# Mutating a nanobody against ribosomal protein S18

The target was 30S ribosomal protein S18 from Ignicoccus.

Target sequence: MLSHIILHYDTSIVALIGDEIVGYAFSAVEVKRGKRCIHLLNIAVDPKFQGIGIGKAMLERIVEIACEKGIDCIVLEVSVANQRAIKFYEANGFKKVDLLKNYYPWGEDAYLMIRNIVKCRA

Starting nanobody, numbered sequentially along the chain: QVQLQESGGGLVQAGGSLRLSCAASGTTSNIVMMGWYRQAPGKEREFVATINNDGSTNYADSVKGRFTISRDNAKNTVYLQMNSLKPEDTAVYYCAVLRLIRGPRPRLQLYWGQGTQVTVSS

Backbone model:
């Protein structure tokens, strides 16, 4: 987690209570078909603190970063079996746009999900 | 360096109502979420309700339809209107604030208040 933050510091964020990490999101900028996107590589919130909006707050910060950088979208992959994560992303403006067959090493499929950046805060 | 001041707790008969308030002071820039947790004797602290900057809300299933969260952004104050109170709502209620810390190492920081006692008698 710490080493990943160092590698992706400008598009990543952590959530803390005191000095304890209770959530993180890390991402990197990619170019897909002439469109710059932030690739959300991982997002996690400590189970004790889930359901309260920390994940949403981290996503909204990443949207803010996208706006600051002139980036067109946020993209991610999620296991088709992970219904909780899918519902979380759909509630936060992501849509399924593709099915990636055998995406994981163990053969599981993933959805490709995208949130387009169409308006930024003034 | 956020200071949280809760008020509005007390003793109430079952079926009654209370309104909790929590004012945030100190370094209050970039508060992205405010909310309430509670802790009953012998139990772990549990989520009650949150409200984000965009006005979106989240409620624990046990309080949906009975509790209403709101905030006054100008005062950095969050409110919890608690109706149809039950003895199982008896707990210390804690204000929570999630703040985005900007700068070279941005992060989300969660702060707790000291708590206010709510006691619901049968």
């Amino acid at each position: 987690m710490l080493s990943h933050i160092i590698l992706h510091y400008d598009t990543s964020i952590v959530a803390l209570i005191g000095d304890e990490i209770v959530g993180y999101a890390f991402s990197a900028v990619e170019v897909k078909r002439g469109k710059r996107c932030i690739h959300l590589l991982n997002i996690a919130v400590d189970p004790k603190f889930q359901g309260i909006g920390i994940g949403k707050a981290m996503l909204e910060r990443i949207v803010e970063i996208a706006c600051e950088k002139g980036i067109d979208c946020i993209v991610l992959e999620v296991s088709v079996a992970n219904q909780r994560a899918i519902k979380f992303y759909e509630a936060n403006g992501f849509k399924k746009v593709d099915l990636l067959k055998n995406y994981y090493p163990w053969g599981e499929d993933a959805y490709l999900m995208i949130r387009n950046i169409v308006k930024c805060r003034a | 360096q956020v200071q949280l001041q809760e008020s509005g707790g007390g003793l109430v008969q079952a079926g009654g109502s209370l309104r909790l308030s929590c004012a945030a002071s100190g370094t209050t820039s970039n508060i992205v979420m405010m909310g309430w947790y509670r802790q009953a004797p012998g139990k772990e602290r549990e989520f009650v309700a949150t409200i984000n900057n965009d006005g979106s809300t989240n409620y624990a299933d046990s309080v949906k339809g009975r509790f209403t969260i709101s905030r006054d952004n100008a005062k950095n104050t969050v409110y919890l209107q608690m109706n149809s109170l039950k003895p199982e709502d008896t707990a210390v209620y804690y204000c929570a604030v999630l703040r985005l810390i900007r700068g070279p190492r941005p992060r989300l920081q969660l702060y707790w208040g000291q708590g206010t006692q709510v006691t619901v008698s049968s």

All structures and binding effects described here were predicted by computation, and none was measured in a laboratory.

Step 1. Asp54Phe replaced a CDR2 residue that formed a salt bridge with Lys56, in a helix of the target. With this mutation, the target was predicted to be held far more weakly, and the starting design remained the running best. The variant had no reliable pose. Losing the charge pair may have mattered in this design, though that did not establish a general need for an acid here.

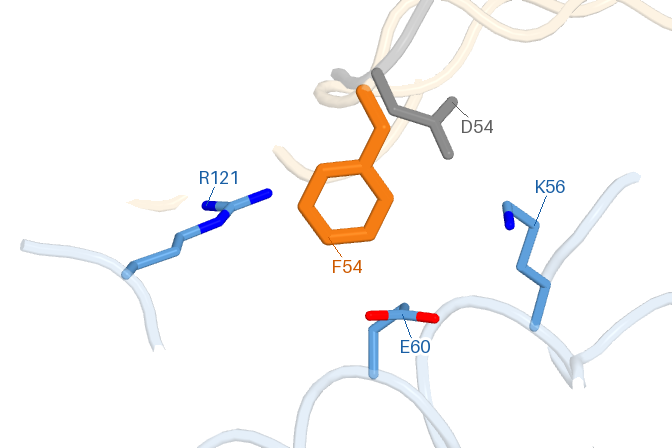
Asp54Phe laid onto the earlier pose near target Lys56, Glu60 and Arg121, with the old side chain gray, the new one orange and target residues blue. The close-ups each come from a single predicted structure, whose polar contacts are dashed; the text follows the consensus of the predictions, so the two can differ.

Step 2. Asn52Glu changed a CDR2 residue that lay against target Lys56. The model indicated impaired binding, and the mutation was dropped. No dependable pose emerged, so the cause was unclear, but an acid near the lysine was evidently not enough to help.

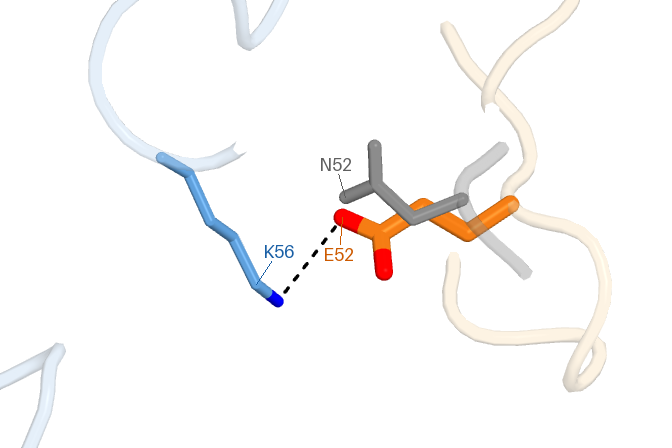
Asn52Glu beside target Lys56.

Step 3. Arg102Gly/Leu110Trp altered two CDR3 positions. Arg102 formed a salt bridge with target Glu64, close to the like charge of target Arg61. Leu110 shared a backbone hydrogen bond with target Leu16 and touched Ile17 and Phe49. Predicted affinity fell steeply, and the pair was discarded. The complex could not be modelled with confidence, and either the missing charge or the bulky indole could have been responsible.

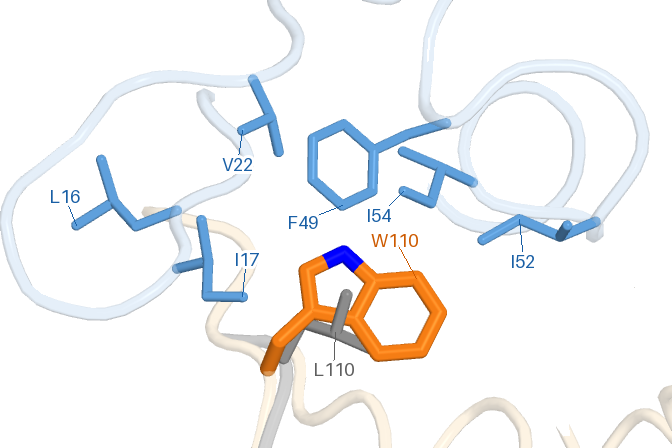
Leu110Trp laid onto the earlier pose among target Leu16, Ile17, Phe49, Ile52 and Ile54.

Step 4. Arg107Val shortened a CDR3 side chain that rested on Val14 and Leu16 of a target strand. On this prediction, binding became much weaker, and the running best stood. The variant's placement was uncertain. Arginine's long aliphatic stem may have covered these nonpolar residues in a way that valine could not.

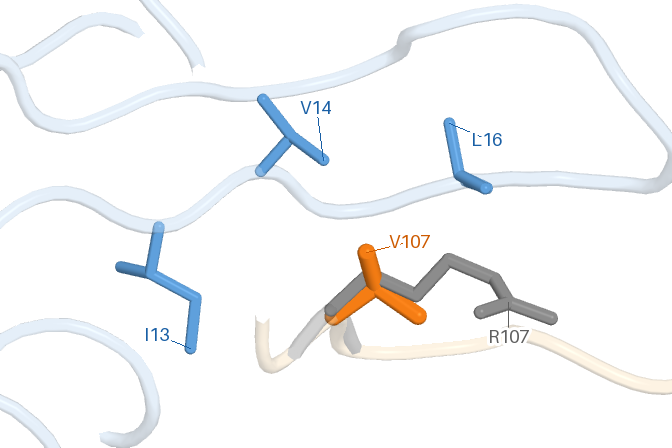
Arg107Val beside target Ile13, Val14 and Leu16.

Step 5. Thr50Lys replaced a CDR2 residue that touched Ile52 in a target loop and hydrogen-bonded to its backbone. Computed binding deteriorated sharply, so threonine was retained. There was no trustworthy pose to inspect, but a long, charged side chain plausibly fitted badly where a short one had met the loop closely.

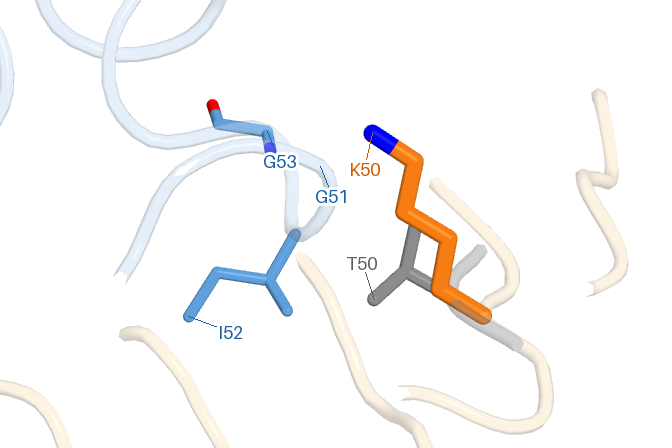
Thr50Lys beside target Gly51, Ile52 and Gly53.

Step 6. Pro106Ser changed a CDR3 residue that only grazed target Ile13, Val14 and Arg61. The target was predicted to be held far more tightly, and the variant became the running best. Ser106 lay against Ile13 and Arg61 and hydrogen-bonded to the arginine. Binder Met33, Arg102 and Pro104 gained contact with target Ile52, Arg61 and Tyr9, respectively, although binder Thr50 lost its hydrogen bond. Serine offers a hydroxyl and a backbone NH, both absent from proline, and probably let CDR3 settle closer to the target.

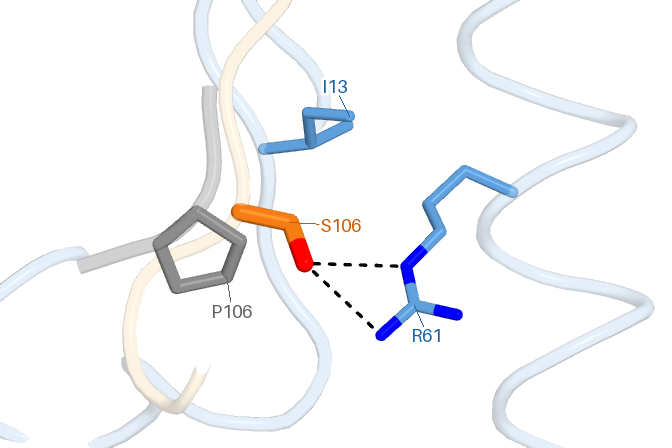
Pro106Ser beside target Ile13 and Arg61.

Step 7. Leu108Phe enlarged a CDR3 residue that sat between target strand residues Ile13 and Ala15 and helix residues Ala57 and Met58, with backbone hydrogen bonds to target Val14 and Leu16. The model gave greatly impaired binding, and leucine stayed. Phe108 touched the same side chains but lost the bond to Val14, while binder Gln109 lost its contacts with target Leu16 and Gly18. The rigid ring probably suited the space between strand and helix less well.

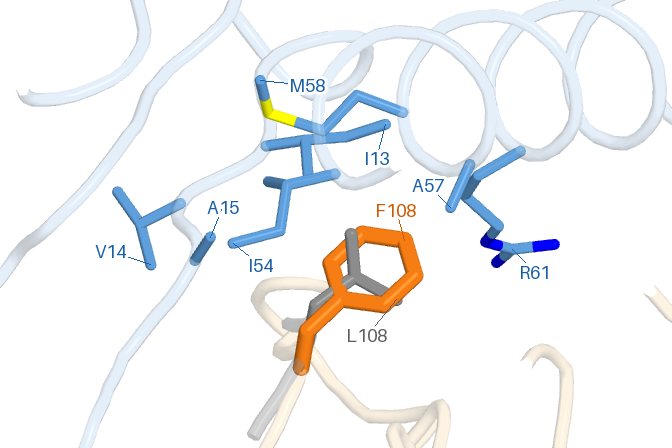
Leu108Phe among target Ile13, Ala15, Ala57 and Met58.

Step 8. Ser56Ala/Leu108Met combined a change in CDR2, where Ser56 only brushed target Lys56, with another at the leucine between the target's strand and helix. Predicted affinity went down, and neither mutation was kept. Ala56 made no lasting contact. Met108 reproduced the contacts of leucine, but neighboring Arg107 came off target Leu16. Unbranched methionine may have filled the site less well, although this step alone could not separate the two mutations.

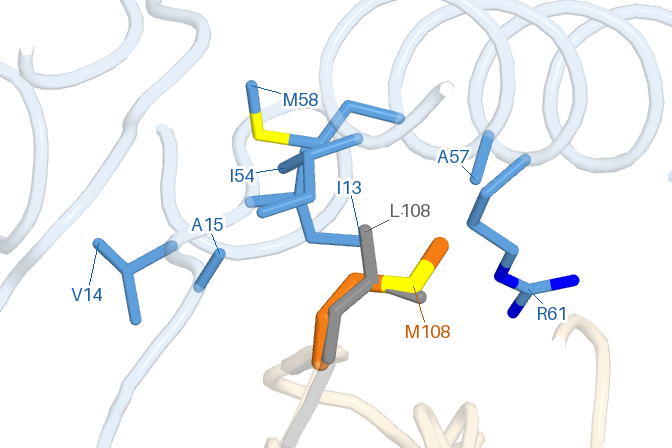
Leu108Met among target Ile13, Ala15, Ala57 and Met58.

Step 9. Gln109Tyr replaced a CDR3 residue that lay on target Leu16 and hydrogen-bonded to the backbone of Leu16 and Gly18. By this prediction, binding became stronger, and the mutation joined Pro106Ser in the running best. Tyr109 gave up those bonds but stayed on Leu16, and binder Ser106 gained backbone hydrogen bonds with target Ser12 and Val14. Binder Leu108 exchanged target Ile13 for Ile54, while binder Phe47 and Thr50 lost contact with target Ile52. A more hydrophobic cover for Leu16 and longer strand pairing probably outweighed the losses.

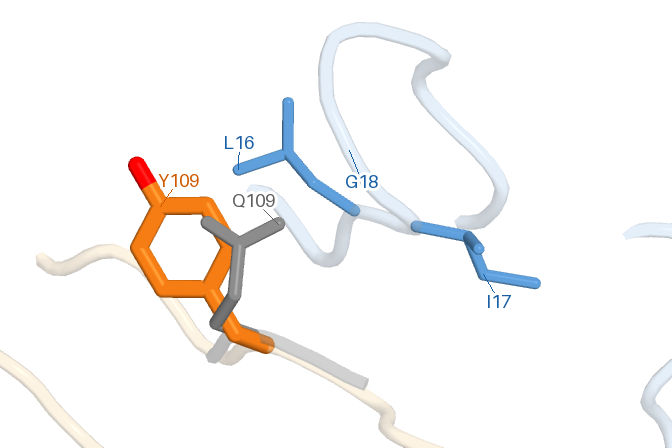
Gln109Tyr beside target Leu16, Ile17 and Gly18.

Step 10. Leu108Phe was tried in the new running best, where the leucine touched target Ala15, Ile54 and Ala57. Modelled binding deteriorated, and the mutation was set aside. Phe108 kept the backbone bonds and reached target Ile13, Met58 and Arg61, but it left Ile54, and binder Ser106 lost contact with Ile13. The ring may have displaced its neighbor, so touching more of the target did not amount to a better fit.

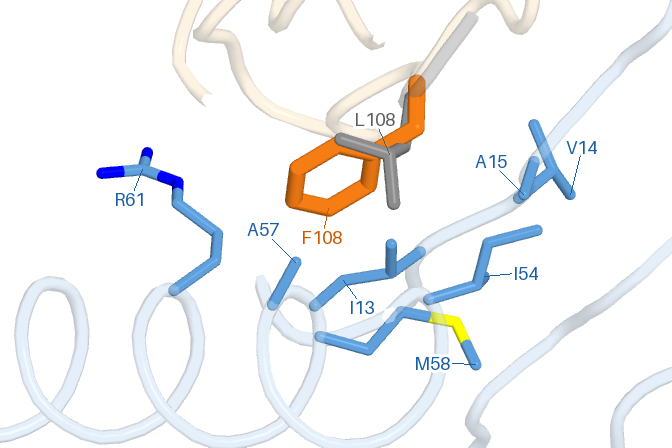
Leu108Phe among target Ile13, Ala15, Ile54, Ala57, Met58 and Arg61.

Step 11. Met33Ala/Arg105Val shortened two side chains. Met33, in CDR1, by now scarcely reached target Ile52. Arg105, in CDR3, touched target Tyr9 and Val14 and shared a backbone hydrogen bond with Tyr9. The target was expected to be held more tightly, and both mutations entered the running best.

Ala33 remained marginal, while Val105 lost the backbone bond but nestled against target Tyr9, Ser12, Ile13 and Val14. Binder Tyr37 and Thr50 hydrogen-bonded to the backbone of target Phe49 and Ile52, respectively. Binder Phe47 returned to Ile52 as Leu110 and Trp112 left it. Valine may have suited the largely nonpolar strand, and alanine may have made room for the target loop, but neither was tested alone.

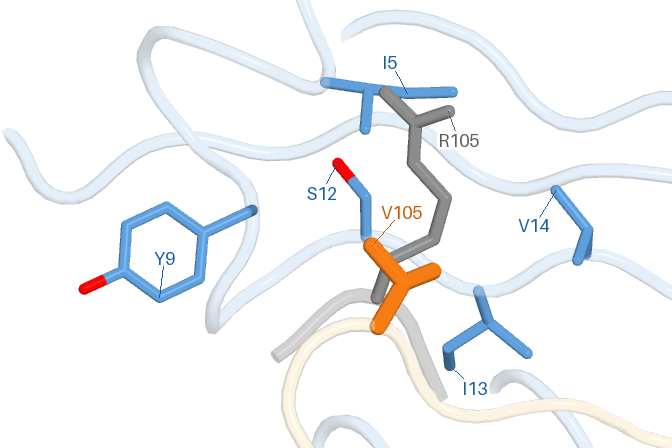
Arg105Val beside target Tyr9, Ser12, Ile13 and Val14.

Step 12. Ser56Arg/Leu108Phe changed the serine at the fringe of target Lys56 and the leucine against target Ala15, Ile54 and Ala57. The model showed severely impaired binding, and the running best was unchanged. Arg56 brought a positive charge close to Lys56, and Phe108 again traded Ile54 for Ile13, Met58 and Arg61. Binder Asn52 came off Lys56, and contacts around target Ile52 rearranged, including loss of the bond from binder Thr50. Charge repulsion probably added to the cost of the ring.

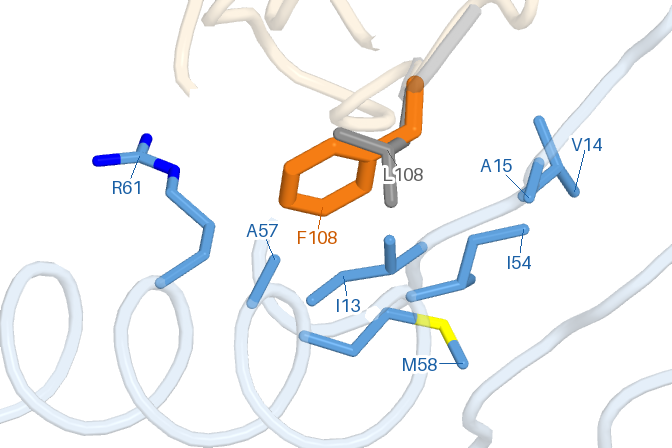
Leu108Phe, from the Ser56Arg/Leu108Phe pair, among target Ala15, Ile54, Ala57 and Met58.

Step 13. Ser56Ala, this time alone, removed the hydroxyl of the residue that skimmed target Lys56. Predicted affinity stayed about level, and the mutation was not carried forward. Ala56 had no persistent target contact, so the hydroxyl seemed to contribute little. This suggested that Leu108Met had caused the loss in step 8, although the background differed.

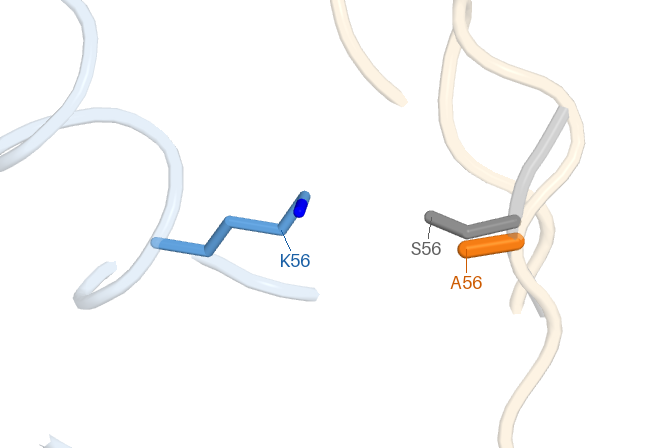
Ser56Ala near target Lys56.

Step 14. Asp54Tyr/Tyr109Ile replaced the salt-bridge partner of target Lys56 and the tyrosine covering target Leu16. On this prediction, binding was little different, and the running best stood. Tyr54 touched and hydrogen-bonded to target Arg121, while Ile109 stayed on Leu16. Binder Asn52, Asn58 and Leu98 lost their links to target Lys56, Gly51 and Ile52, respectively. The salt bridge was thus dispensable in this combination, perhaps because tyrosine, whose hydroxyl the phenylalanine of step 1 lacked, found another partner. The two mutations might also have offset each other.

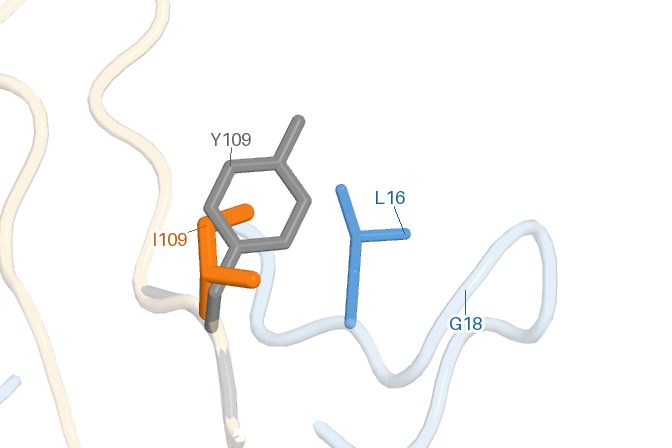
Tyr109Ile beside target Leu16 and Gly18.

Step 15. Pro104Asn changed a CDR3 residue resting on Tyr9 and Asp10 in a target loop. Computed binding remained comparable, and proline was retained. Asn104 touched the same residues, though binder Arg107 lost contact with target Val14. This edge of the interface apparently did not depend on the proline ring.

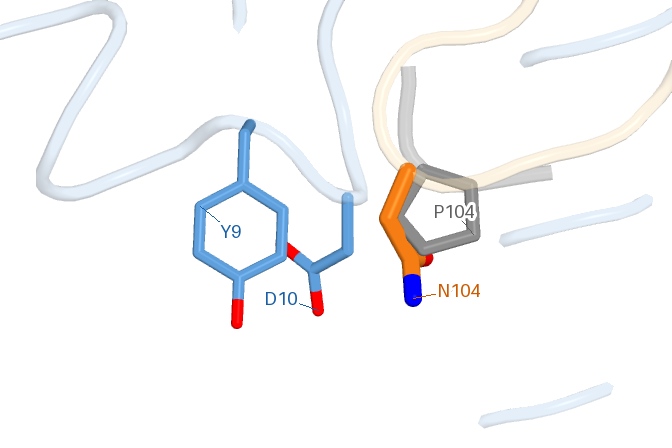
Pro104Asn beside target Tyr9 and Asp10.

Step 16. Leu98Arg introduced a charge at a CDR3 position that lay against target Ile52, Gly53 and Ile54. The target was predicted to be held much more weakly, and leucine stayed. The pose shifted, and Arg98 touched target Ala57 instead. Binder Tyr37 lost its hydrogen bond to target Phe49, and binder Phe47 left target Gly51 and Ile52. The nonpolar patch probably could not accommodate a long, charged side chain.

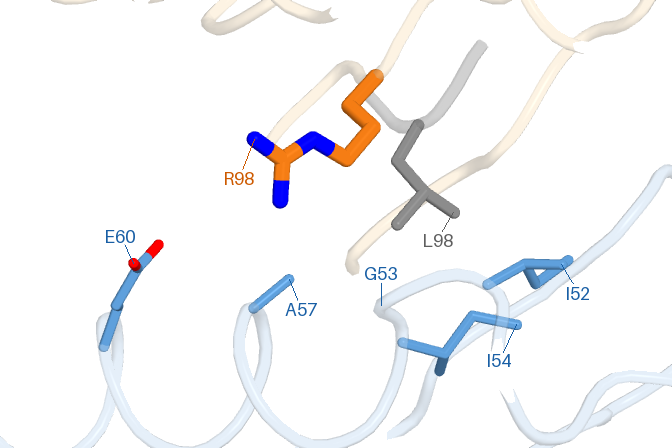
Leu98Arg near target Ile52, Gly53, Ile54 and Ala57.

Step 17. Ser106Thr/Leu108Phe enlarged two residues paired with the target strand. Ser106 also touched target Ile13 and bonded to Arg61, while Leu108 met target Ala15, Ile54 and Ala57. The model indicated impaired binding, and the pair was dropped. Thr106 preserved the interactions of serine, and Phe108 sat much as in step 10. Binder Leu98 lost target Ile52 and Gly53, while binder Leu110 gained Ile52. The ring was the likelier cause, since it had also lowered predicted binding alone.

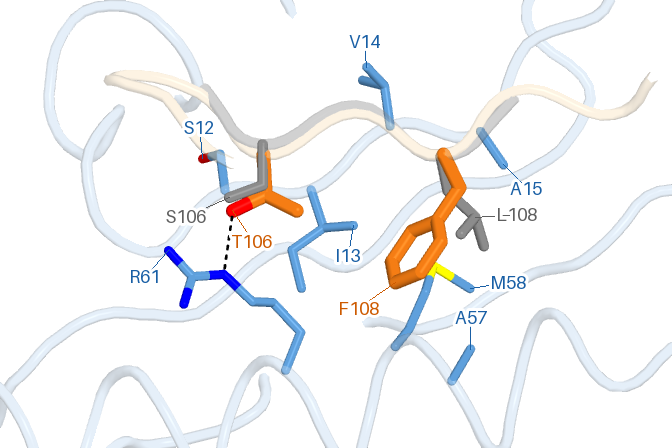
Ser106Thr/Leu108Phe among target Ser12, Ile13, Val14, Ala15, Ala57, Met58 and Arg61.

Step 18. Tyr109Glu/Leu110Trp replaced the tyrosine on target Leu16 and the leucine against target Ile17 and Phe49. Predicted affinity dropped markedly, and both mutations were discarded. Glu109 still lay on Leu16. Trp110 kept its backbone bond and its contact with Ile17 but exchanged Phe49 for target Ile52 and Ile54. Binder Tyr37, Asn58 and Leu98 lost their links to target Phe49, Gly51 and Ile52, respectively. The indole may have crowded that loop, and a carboxylate may have been a poor cover for leucine, but the effects were not separated.

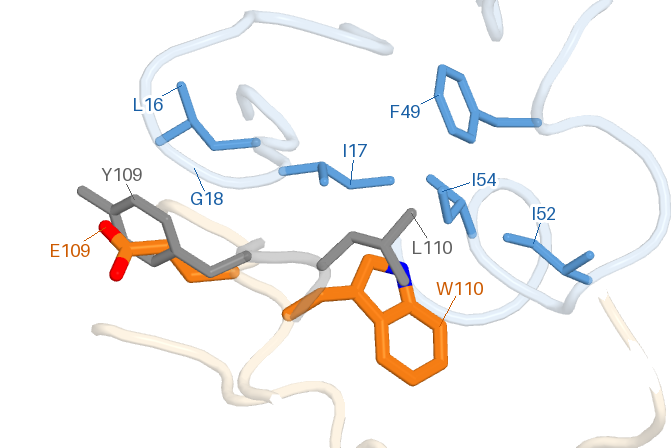
Tyr109Glu/Leu110Trp among target Leu16, Ile17, Phe49, Ile52 and Ile54.

The best design overall was that of step 11, carrying Met33Ala/Arg105Val/Pro106Ser/Gln109Tyr. It had a confidently modelled interface and was predicted to bind far better than the starting nanobody.

Final sequence: QVQLQESGGGLVQAGGSLRLSCAASGTTSNIVAMGWYRQAPGKEREFVATINNDGSTNYADSVKGRFTISRDNAKNTVYLQMNSLKPEDTAVYYCAVLRLIRGPVSRLYLYWGQGTQVTVSS

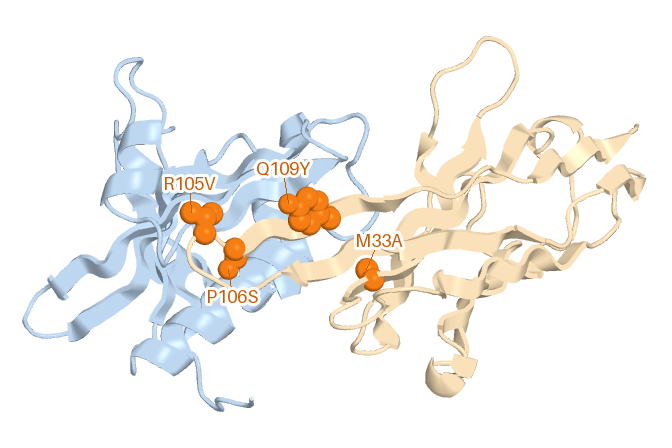
The final complex, with the target pale blue, the binder pale orange and the side chains that differ from the start as orange spheres.

The predictions favored a CDR3 that paired with the target strand from Ser12 to Leu16 through the backbone of binder positions 106, 108 and 110. Along this stretch they favored a small hydroxyl-bearing residue at 106 to meet target Arg61, a long side chain at 107 over Val14 and Leu16, and leucine at 108 between strand and helix. A large, mostly hydrophobic residue at 109 suited target Leu16. Valine at 105 fitted the start of the strand, though its benefit was seen only together with alanine at 33.

The target region from Phe49 to Ile54 was best served by leucines at binder positions 98 and 110, the framework aromatics Tyr37, Phe47 and Trp112, and the short polar residues Thr50 and Asn58. Binder Asp54 and Arg102 supplied salt bridges to target Lys56 and Glu64, although neither was shown to be essential. Binder positions 56 and 104 tolerated alanine and asparagine, respectively.

The predictions argued against proline at binder position 106, valine at 107, phenylalanine and probably methionine at 108, positive charges at 50 and 98, and, in the starting design, glutamate at 52 or phenylalanine at 54. Arginine at 56, glycine at 102, glutamate at 109 and tryptophan at 110 appeared only in unfavorable pairs, so the case against each was less certain.